# Reshaping a minibinder for a Knr4/Smi1-like domain-containing protein

The starting design was a helical minibinder of 71 residues that laid its first and third helices against a Knr4/Smi1-like domain-containing protein. All structures and changes in binding described here were computed, not measured.

Target sequence: MNNLNINNIQKHYSIVFPHEYLEFQRKTDGQAFDMIENGEVIDWEIRFSALDDQFIANNINLVDDVNPDPSRIIPFAWSVSSGNNYLLDYRKNSESPAVLVMDHEEAMVREDAESESETPEEAQQLLEENVREIADNFNAFIACLKTRPSDPVE

Starting binder: SKEKEELIIRLFEQILRQGRRIVDPEKRAKYRKGVLELIEKYKKKGYDESSPEDIKKEGKELREKYKKKKQ

The predicted pose of the binder on its target:
Amino acid sequence: MNNLNINNIQKHYSIVFPHEYLEFQRKTDGQAFDMIENGEVIDWEIRFSALDDQFIANNINLVDDVNPDPSRIIPFAWSVSSGNNYLLDYRKNSESPAVLVMDHEEAMVREDAESESETPEEAQQLLEENVREIADNFNAFIACLKTRPSDPVE
Amino acid sequence: SKEKEELIIRLFEQILRQGRRIVDPEKRAKYRKGVLELIEKYKKKGYDESSPEDIKKEGKELREKYKKKKQ
């Protein structure tokens, strides 16, 4: 994890990452997680996006086409198993972003939302349906995670 | 690089999953076959030399081909 890369990402999006997010990334580098709700695993093999020089480009290539507001909603993790994206939403509180989940099976790409809509407002409503708030802040999100053991590649 | 390979693999997985929105089972199967052919094409070319933009464009063309219903 490189402070220059973190600063560049924060400058690109005009955000400040939560301190707890940066500390969690440092402590858990490379680990995968399962999400637990009511004692049951509801999502598997969640990996955090590396805070490197590919972070922005990866978001552009993989998530921005389905993201209702790429300038304020910043993808930061994803499930290898489900393809779900996890995102920091700075729209309501720039000091303490909420955490959203994007269900990849239901996510509509922007071009399709626009072609199915008569107005920009309808297209935006379709894109907003791609995401759902799952935590008020990052600490609440990681409270739902359980570390997976590191598996060797055979 | 390993990072580039992971990006391309992840991109193809997303493109493949987008086929779940195709309602017609026959068209959905053809979409899946088309995506698998794209995966083999880009594997032969080499993922390190592959453009994510080109892959997304080809995926979009497949999606449009099999998602369109009669006007």

On binder helix 1, L7, R10, L11 and Q14 gathered around target L62, while R17, R20 and R21 reached target S81 and the stretch from H104 to M108. On helix 3, P52 and K56 met target N61, and K56 and R63 formed salt bridges with target D65 and D112, respectively.

Each candidate was compared with its parent sequence, the best design up to that point. Residues below belong to the binder unless assigned to the target.

## 1. Q14V/P52K

Q14 lay against target L62 and hydrogen-bonded to its backbone, and P52 rested on target N61. The candidate was a poorer predicted binder and was dropped. It could not be placed reliably, so any explanation is tentative: valine lacks glutamine's hydrogen-bonding amide, and lysine replaced a compact ring with a flexible, charged chain.

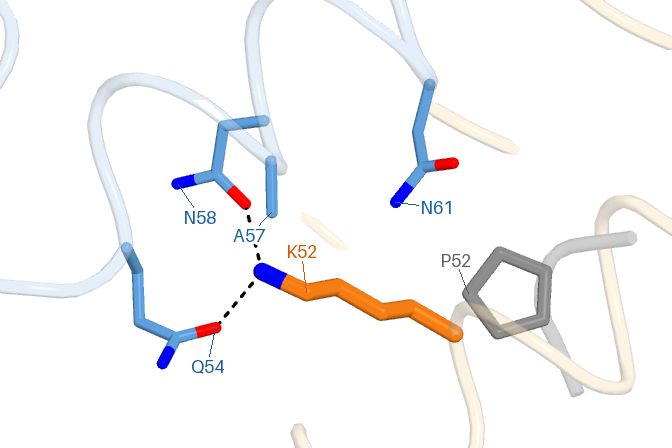
P52K near target Q54, A57, N58 and N61, with the old side chain gray, the new one orange and target residues blue. In every panel, a dashed line is a polar contact in that particular model; the description keeps to bonds found in a majority of the models.

## 2. L11E/K56R

L11 touched target L62, while K56 hydrogen-bonded to the backbone of target N61 and paired with target D65. Predicted affinity decreased sharply, and no dependable binding geometry emerged. A carboxylate beside a hydrophobic leucine was a plausible cause, though the bulkier arginine may also have fitted badly.

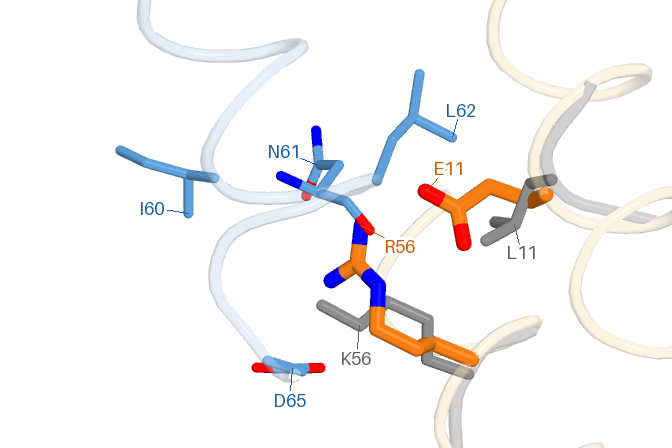
L11E/K56R overlaid on the parent's pose, beside target I60, N61, L62 and D65.

## 3. R10Y/R17F

R10 lay against target L62 and W78 and hydrogen-bonded to target N85. R17 hydrogen-bonded to the target's H104 and S81 backbone. The modelled interaction became much weaker, leaving the binder's placement uncertain. Aromatic rings probably could not replace the arginines' reach, charge and hydrogen bonding.

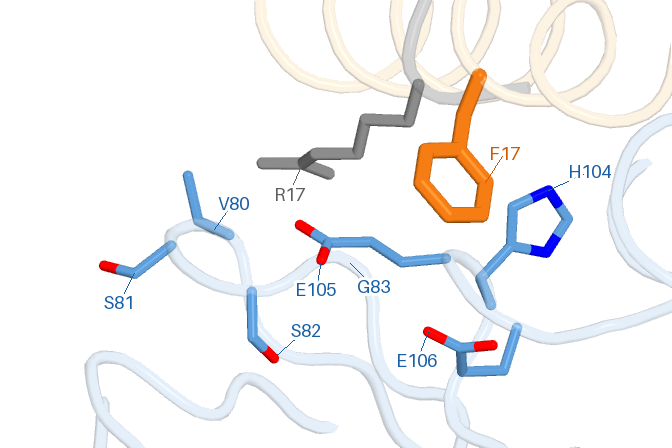
R17F among target V80 to G83 and H104 to E106.

## 4. R17N/R21Y

R17 linked target S81 and H104, and R21, a turn further along, touched target M108 and hydrogen-bonded to the backbone of target E106. Predicted affinity decreased. No trustworthy arrangement was found, but asparagine may have been too short to span the gap, and both substitutions removed positive charge near an acidic surface.

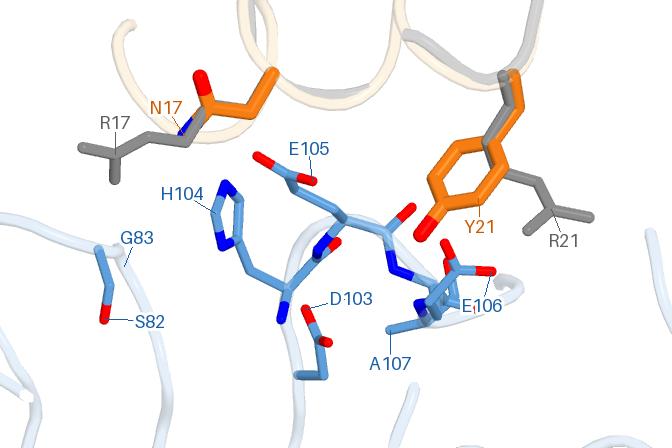
R17N/R21Y overlaid on the parent's pose, with target S82, G83 and D103 to A107.

## 5. Q18E/R63K

Q18 on helix 1 only grazed target V109, whereas R63 formed a salt bridge with target D112. Predicted affinity was essentially unchanged, so the parent sequence stayed. E18 brushed target H104, K63 held no persistent contact, and R17 shifted its packing from target H104 to target S82 and G83. Either the salt bridge mattered little or this shift offset its loss.

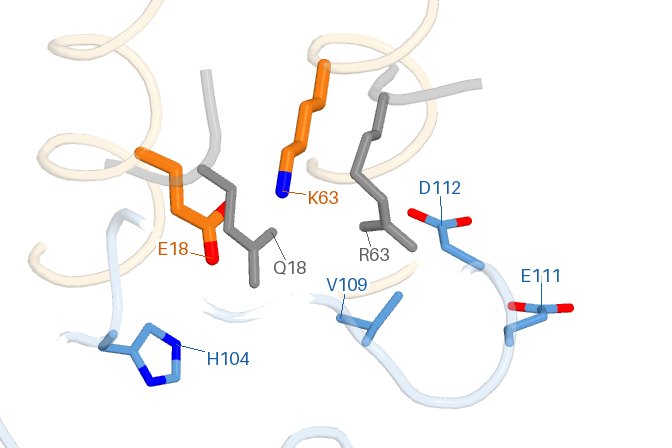
Q18E/R63K with target H104, V109, E111 and D112.

## 6. L7V/R10F

L7 sat against target N58 and L62, next to R10's contacts with target L62, W78 and N85. This pair made a far poorer predicted binder, with no reliable placement. Valine is shorter than leucine and less suited to helices, and phenylalanine lacks arginine's polar tip, so either could have disturbed this patch.

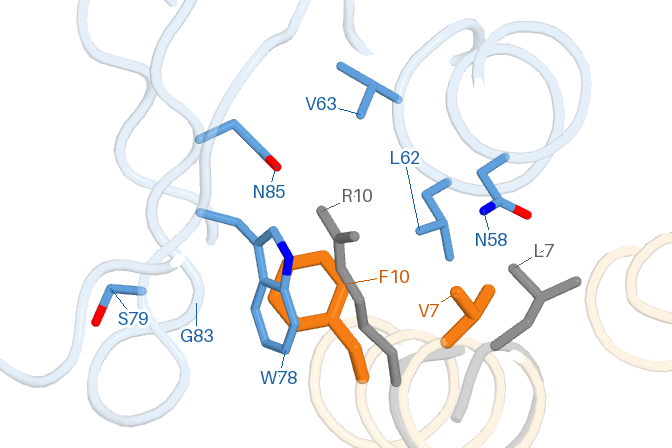
L7V/R10F with target residues including N58, L62, W78 and N85.

## 7. Q18R/R20N

Q18 made only glancing contact with target V109, and R20 formed a salt bridge with target E105. The modelled interaction got stronger, and this candidate became the parent sequence.

R18 hydrogen-bonded to target H104 and lay against target V109, while N20 held target E105 through a hydrogen bond. R17 also gained a hydrogen bond to the backbone of target S82. The longer side chain at 18 may have filled an underused site, although neither substitution was tested alone.

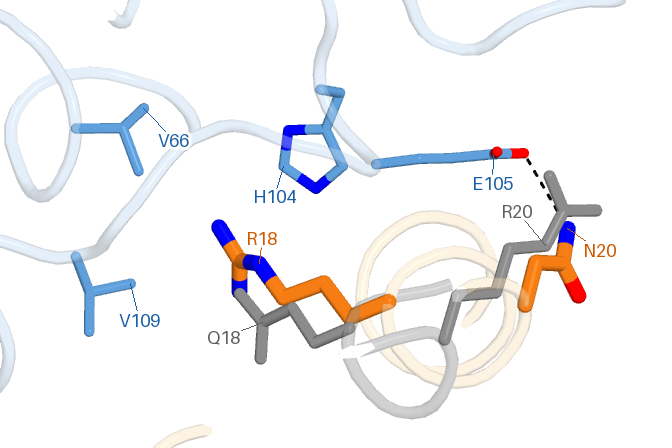
Q18R/R20N with target V66, H104, E105 and V109.

## 8. K56D/K70L

K56 engaged target N61 and D65, while K70, in the binder's tail, had no regular partner. Predicted affinity fell steeply, and the binding geometry became uncertain. The likeliest explanation was that aspartate turned an attraction to target D65 into repulsion, though K70L could have contributed.

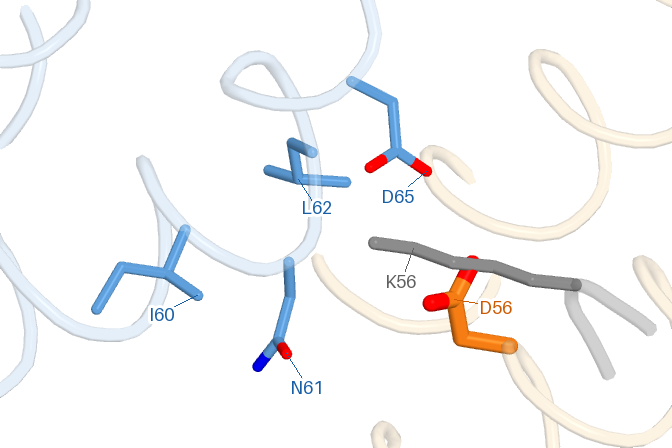
K56D beside target I60, N61, L62 and D65.

## 9. R17F/E53K

R17 now hydrogen-bonded to the backbone of target V80, S81 and S82, while E53 on helix 3 made no lasting contact. The result was a poorer predicted binder. F17 leaned on target H104 and E105 instead, and K53 stayed unengaged. The ring's packing apparently failed to make up for the lost bonds to the loop.

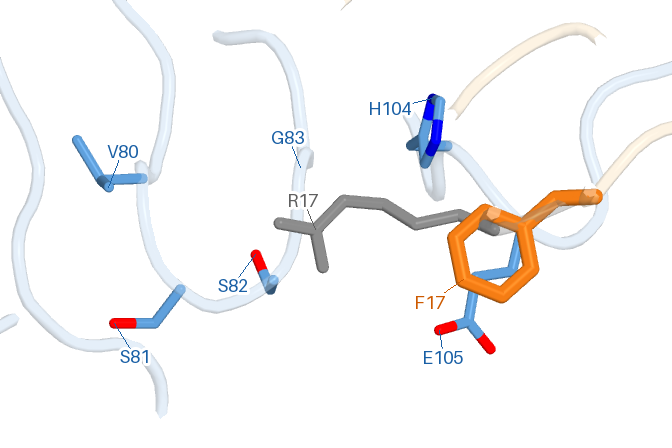
R17F with target V80 to G83, H104 and E105.

## 10. L11W/R17K

L11 rested on target L62, and R17 held the target's V80 to S82 loop. The modelled interaction weakened greatly, and the new contacts could not be read with confidence. Tryptophan may have crowded the leucine patch. Lysine kept the charge but lacked the broad guanidinium group that lets arginine reach several backbone oxygens together.

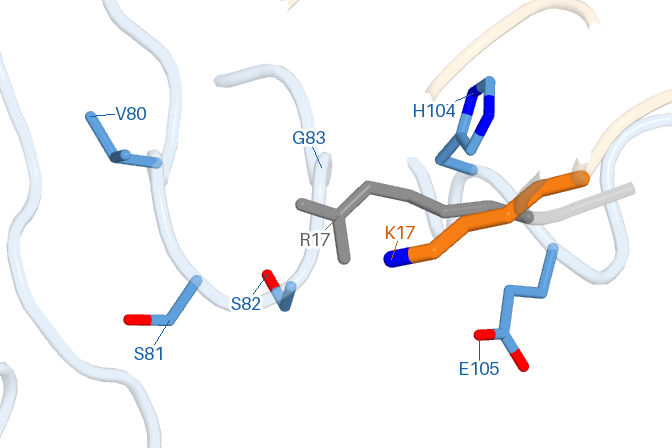
R17K with target V80 to G83, H104 and E105.

## 11. R21K/K60N

R21 lay against target E105 and E106, and K60 on helix 3 formed a salt bridge with target E111. Predicted affinity held about level, and the parent sequence was kept. K21 preserved the packing and hydrogen-bonded to the backbone of target E106, while N60 hydrogen-bonded to target E111. Keeping the same partners probably explained the tolerance.

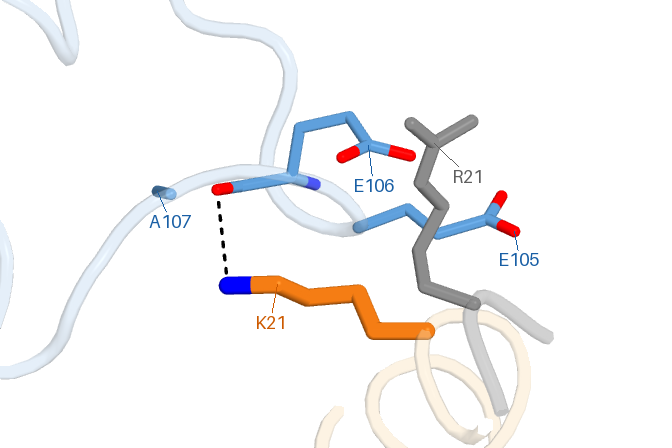
R21K beside target E105, E106 and A107.

## 12. N20K/K67D

N20 hydrogen-bonded to target E105, while K67 in the tail had no stable contact. This candidate was a better predicted binder, and both substitutions were carried forward.

K20 rested on target E105 without the hydrogen bond, and D67 remained free. R18 gained a hydrogen bond to the backbone of target A107, R21 lost its packing against target E106, and E64 no longer sat close to the like-charged target D112. The benefit may therefore have been indirect, through rearranged neighbors and reduced repulsion.

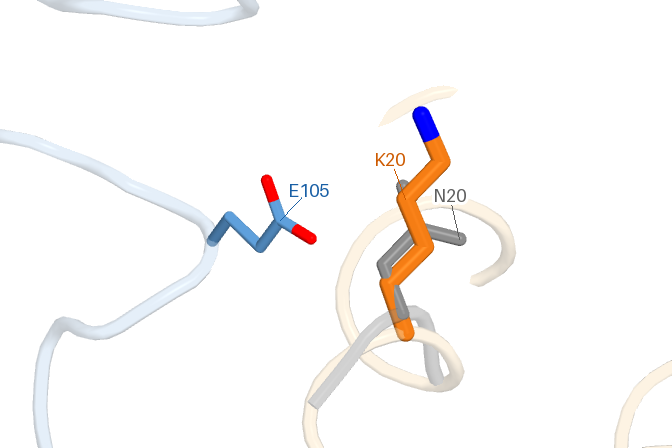
N20K beside target E105.

## 13. E3Q/E58D

E3, at the start of helix 1, touched target Q54, and E58 on helix 3 had no consistent partner. Predicted affinity increased, making this the new parent sequence. Q3 still touched target Q54, D58 stayed unengaged, and R18 lost its hydrogen bond to target H104. These contacts did not explain the gain, though removing a negative charge near target D52 and D53 might have helped.

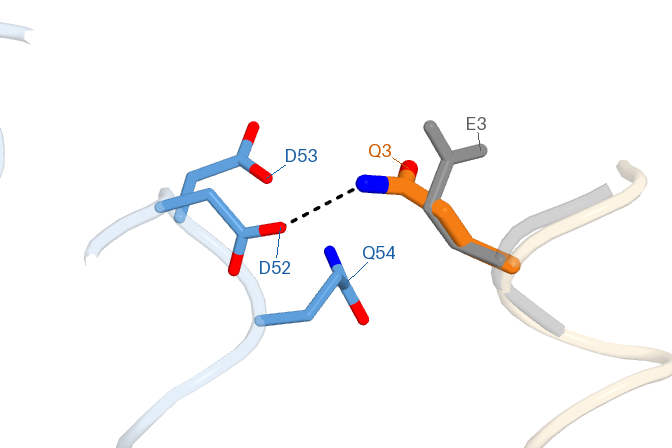
E3Q with target D52, D53 and Q54.

## 14. K4N/D67K

Neither K4 on helix 1 nor D67 in the tail made regular contact with the target. The modelled interaction got weaker. N4 remained free, while K67 formed a salt bridge with target D112. On helix 1, Q14 and R17 gained contacts around target H104 and E105, but R18 lost its bond to target A107. That rearrangement may have cost more than the bridge supplied.

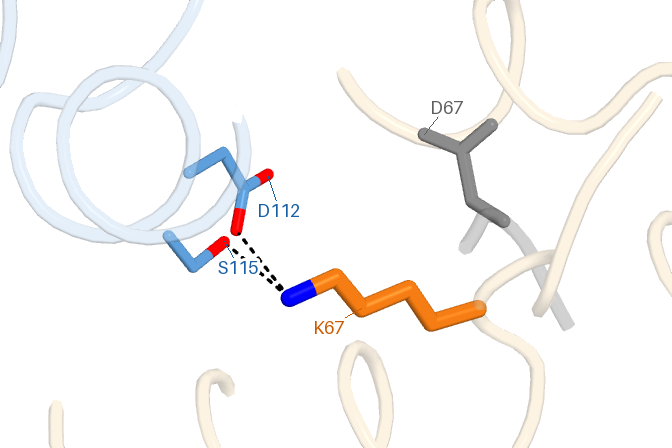
D67K near target D112 and S115.

## 15. D48A/D67K

D48, in a loop before helix 3, lacked a lasting target contact, as did D67. Predicted affinity decreased. A48 stayed unengaged, K67 again paired with target D112, and R18 again let go of target A107. R63 also left target V109. The repeated pattern pointed to D67K as the likely cause, although it was never tested alone.

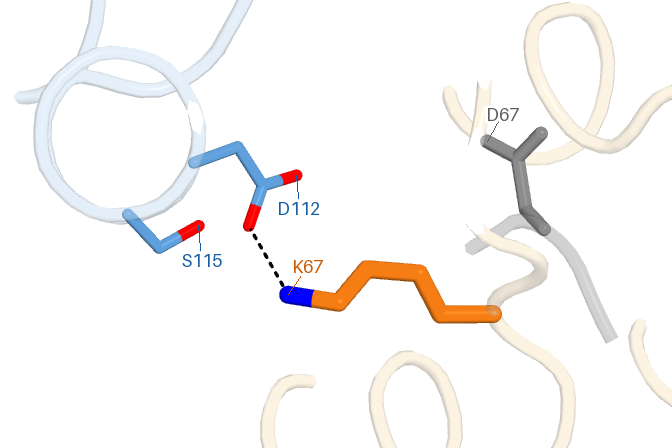
D67K with target D112 and S115.

## 16. L7A/R21E

L7 nestled against target N58, N61 and L62, and R21 hydrogen-bonded to the backbone of target E106. The candidate was a poorer predicted binder and was set aside. A7 and E21 only skimmed their sites, and R63 lost its contacts with target V109 and D112. Alanine was probably too small, and glutamate may have been repelled by target E105 and E106.

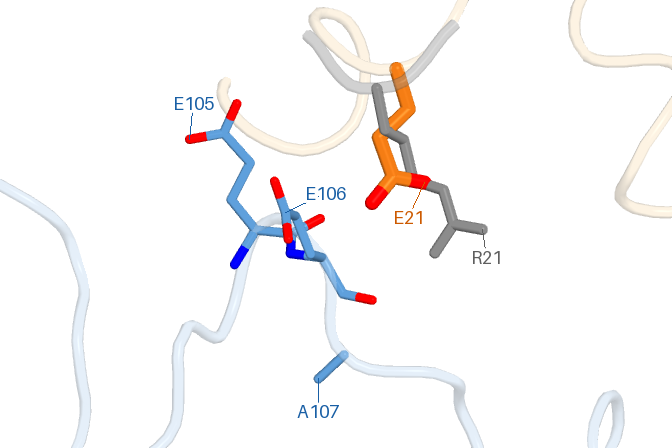
R21E beside target E105, E106 and A107.

## The resulting design

Candidate 13 was the best overall, a far better predicted binder than the start, with a confidently modelled interface. It carried E3Q/Q18R/R20K/E58D/K67D.

Final binder: SKQKEELIIRLFEQILRRGKRIVDPEKRAKYRKGVLELIEKYKKKGYDESSPEDIKKDGKELREKYDKKKQ

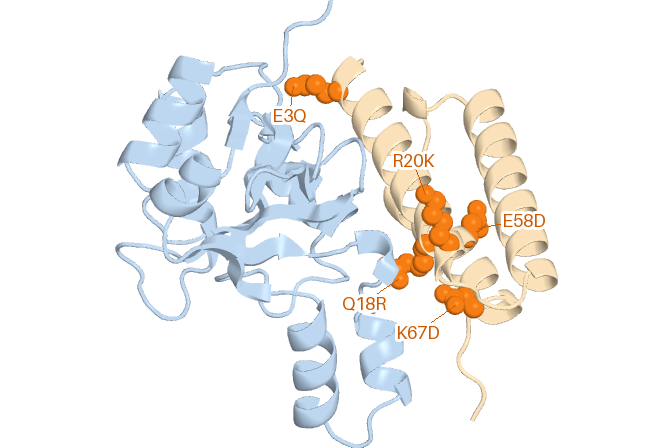
The whole final complex, with the target pale blue, the binder pale orange and side chains that differ from the start as orange spheres.

## What this target wants from a binder

Because substitutions came in pairs, preferences at single positions are inferences. Around target L62, the predictions favored keeping leucines at 7 and 11, arginine at 10 and a hydrogen-bonding glutamine at 14. They favored arginines at 17 and 18, which reached the target's backbone at V80 to S82 and at A107. On helix 3, they favored keeping P52 against target N61 and K56 paired with target D65.

At the edges, the preferred combination had neutral glutamine at 3, lysine at 20 and aspartates at 58 and 67. Lysine at 21 or 63 and asparagine at 60 appeared tolerable.

The predictions argued against aromatic residues at 10, 11 or 17, shorter side chains at 7, 14 or 17, and acids at 11, 21 or 56. They also disfavored candidates that restored lysine at 67, despite its new salt bridge. Overall, they favored snug packing around target L62 and long, basic side chains reaching the target's backbone.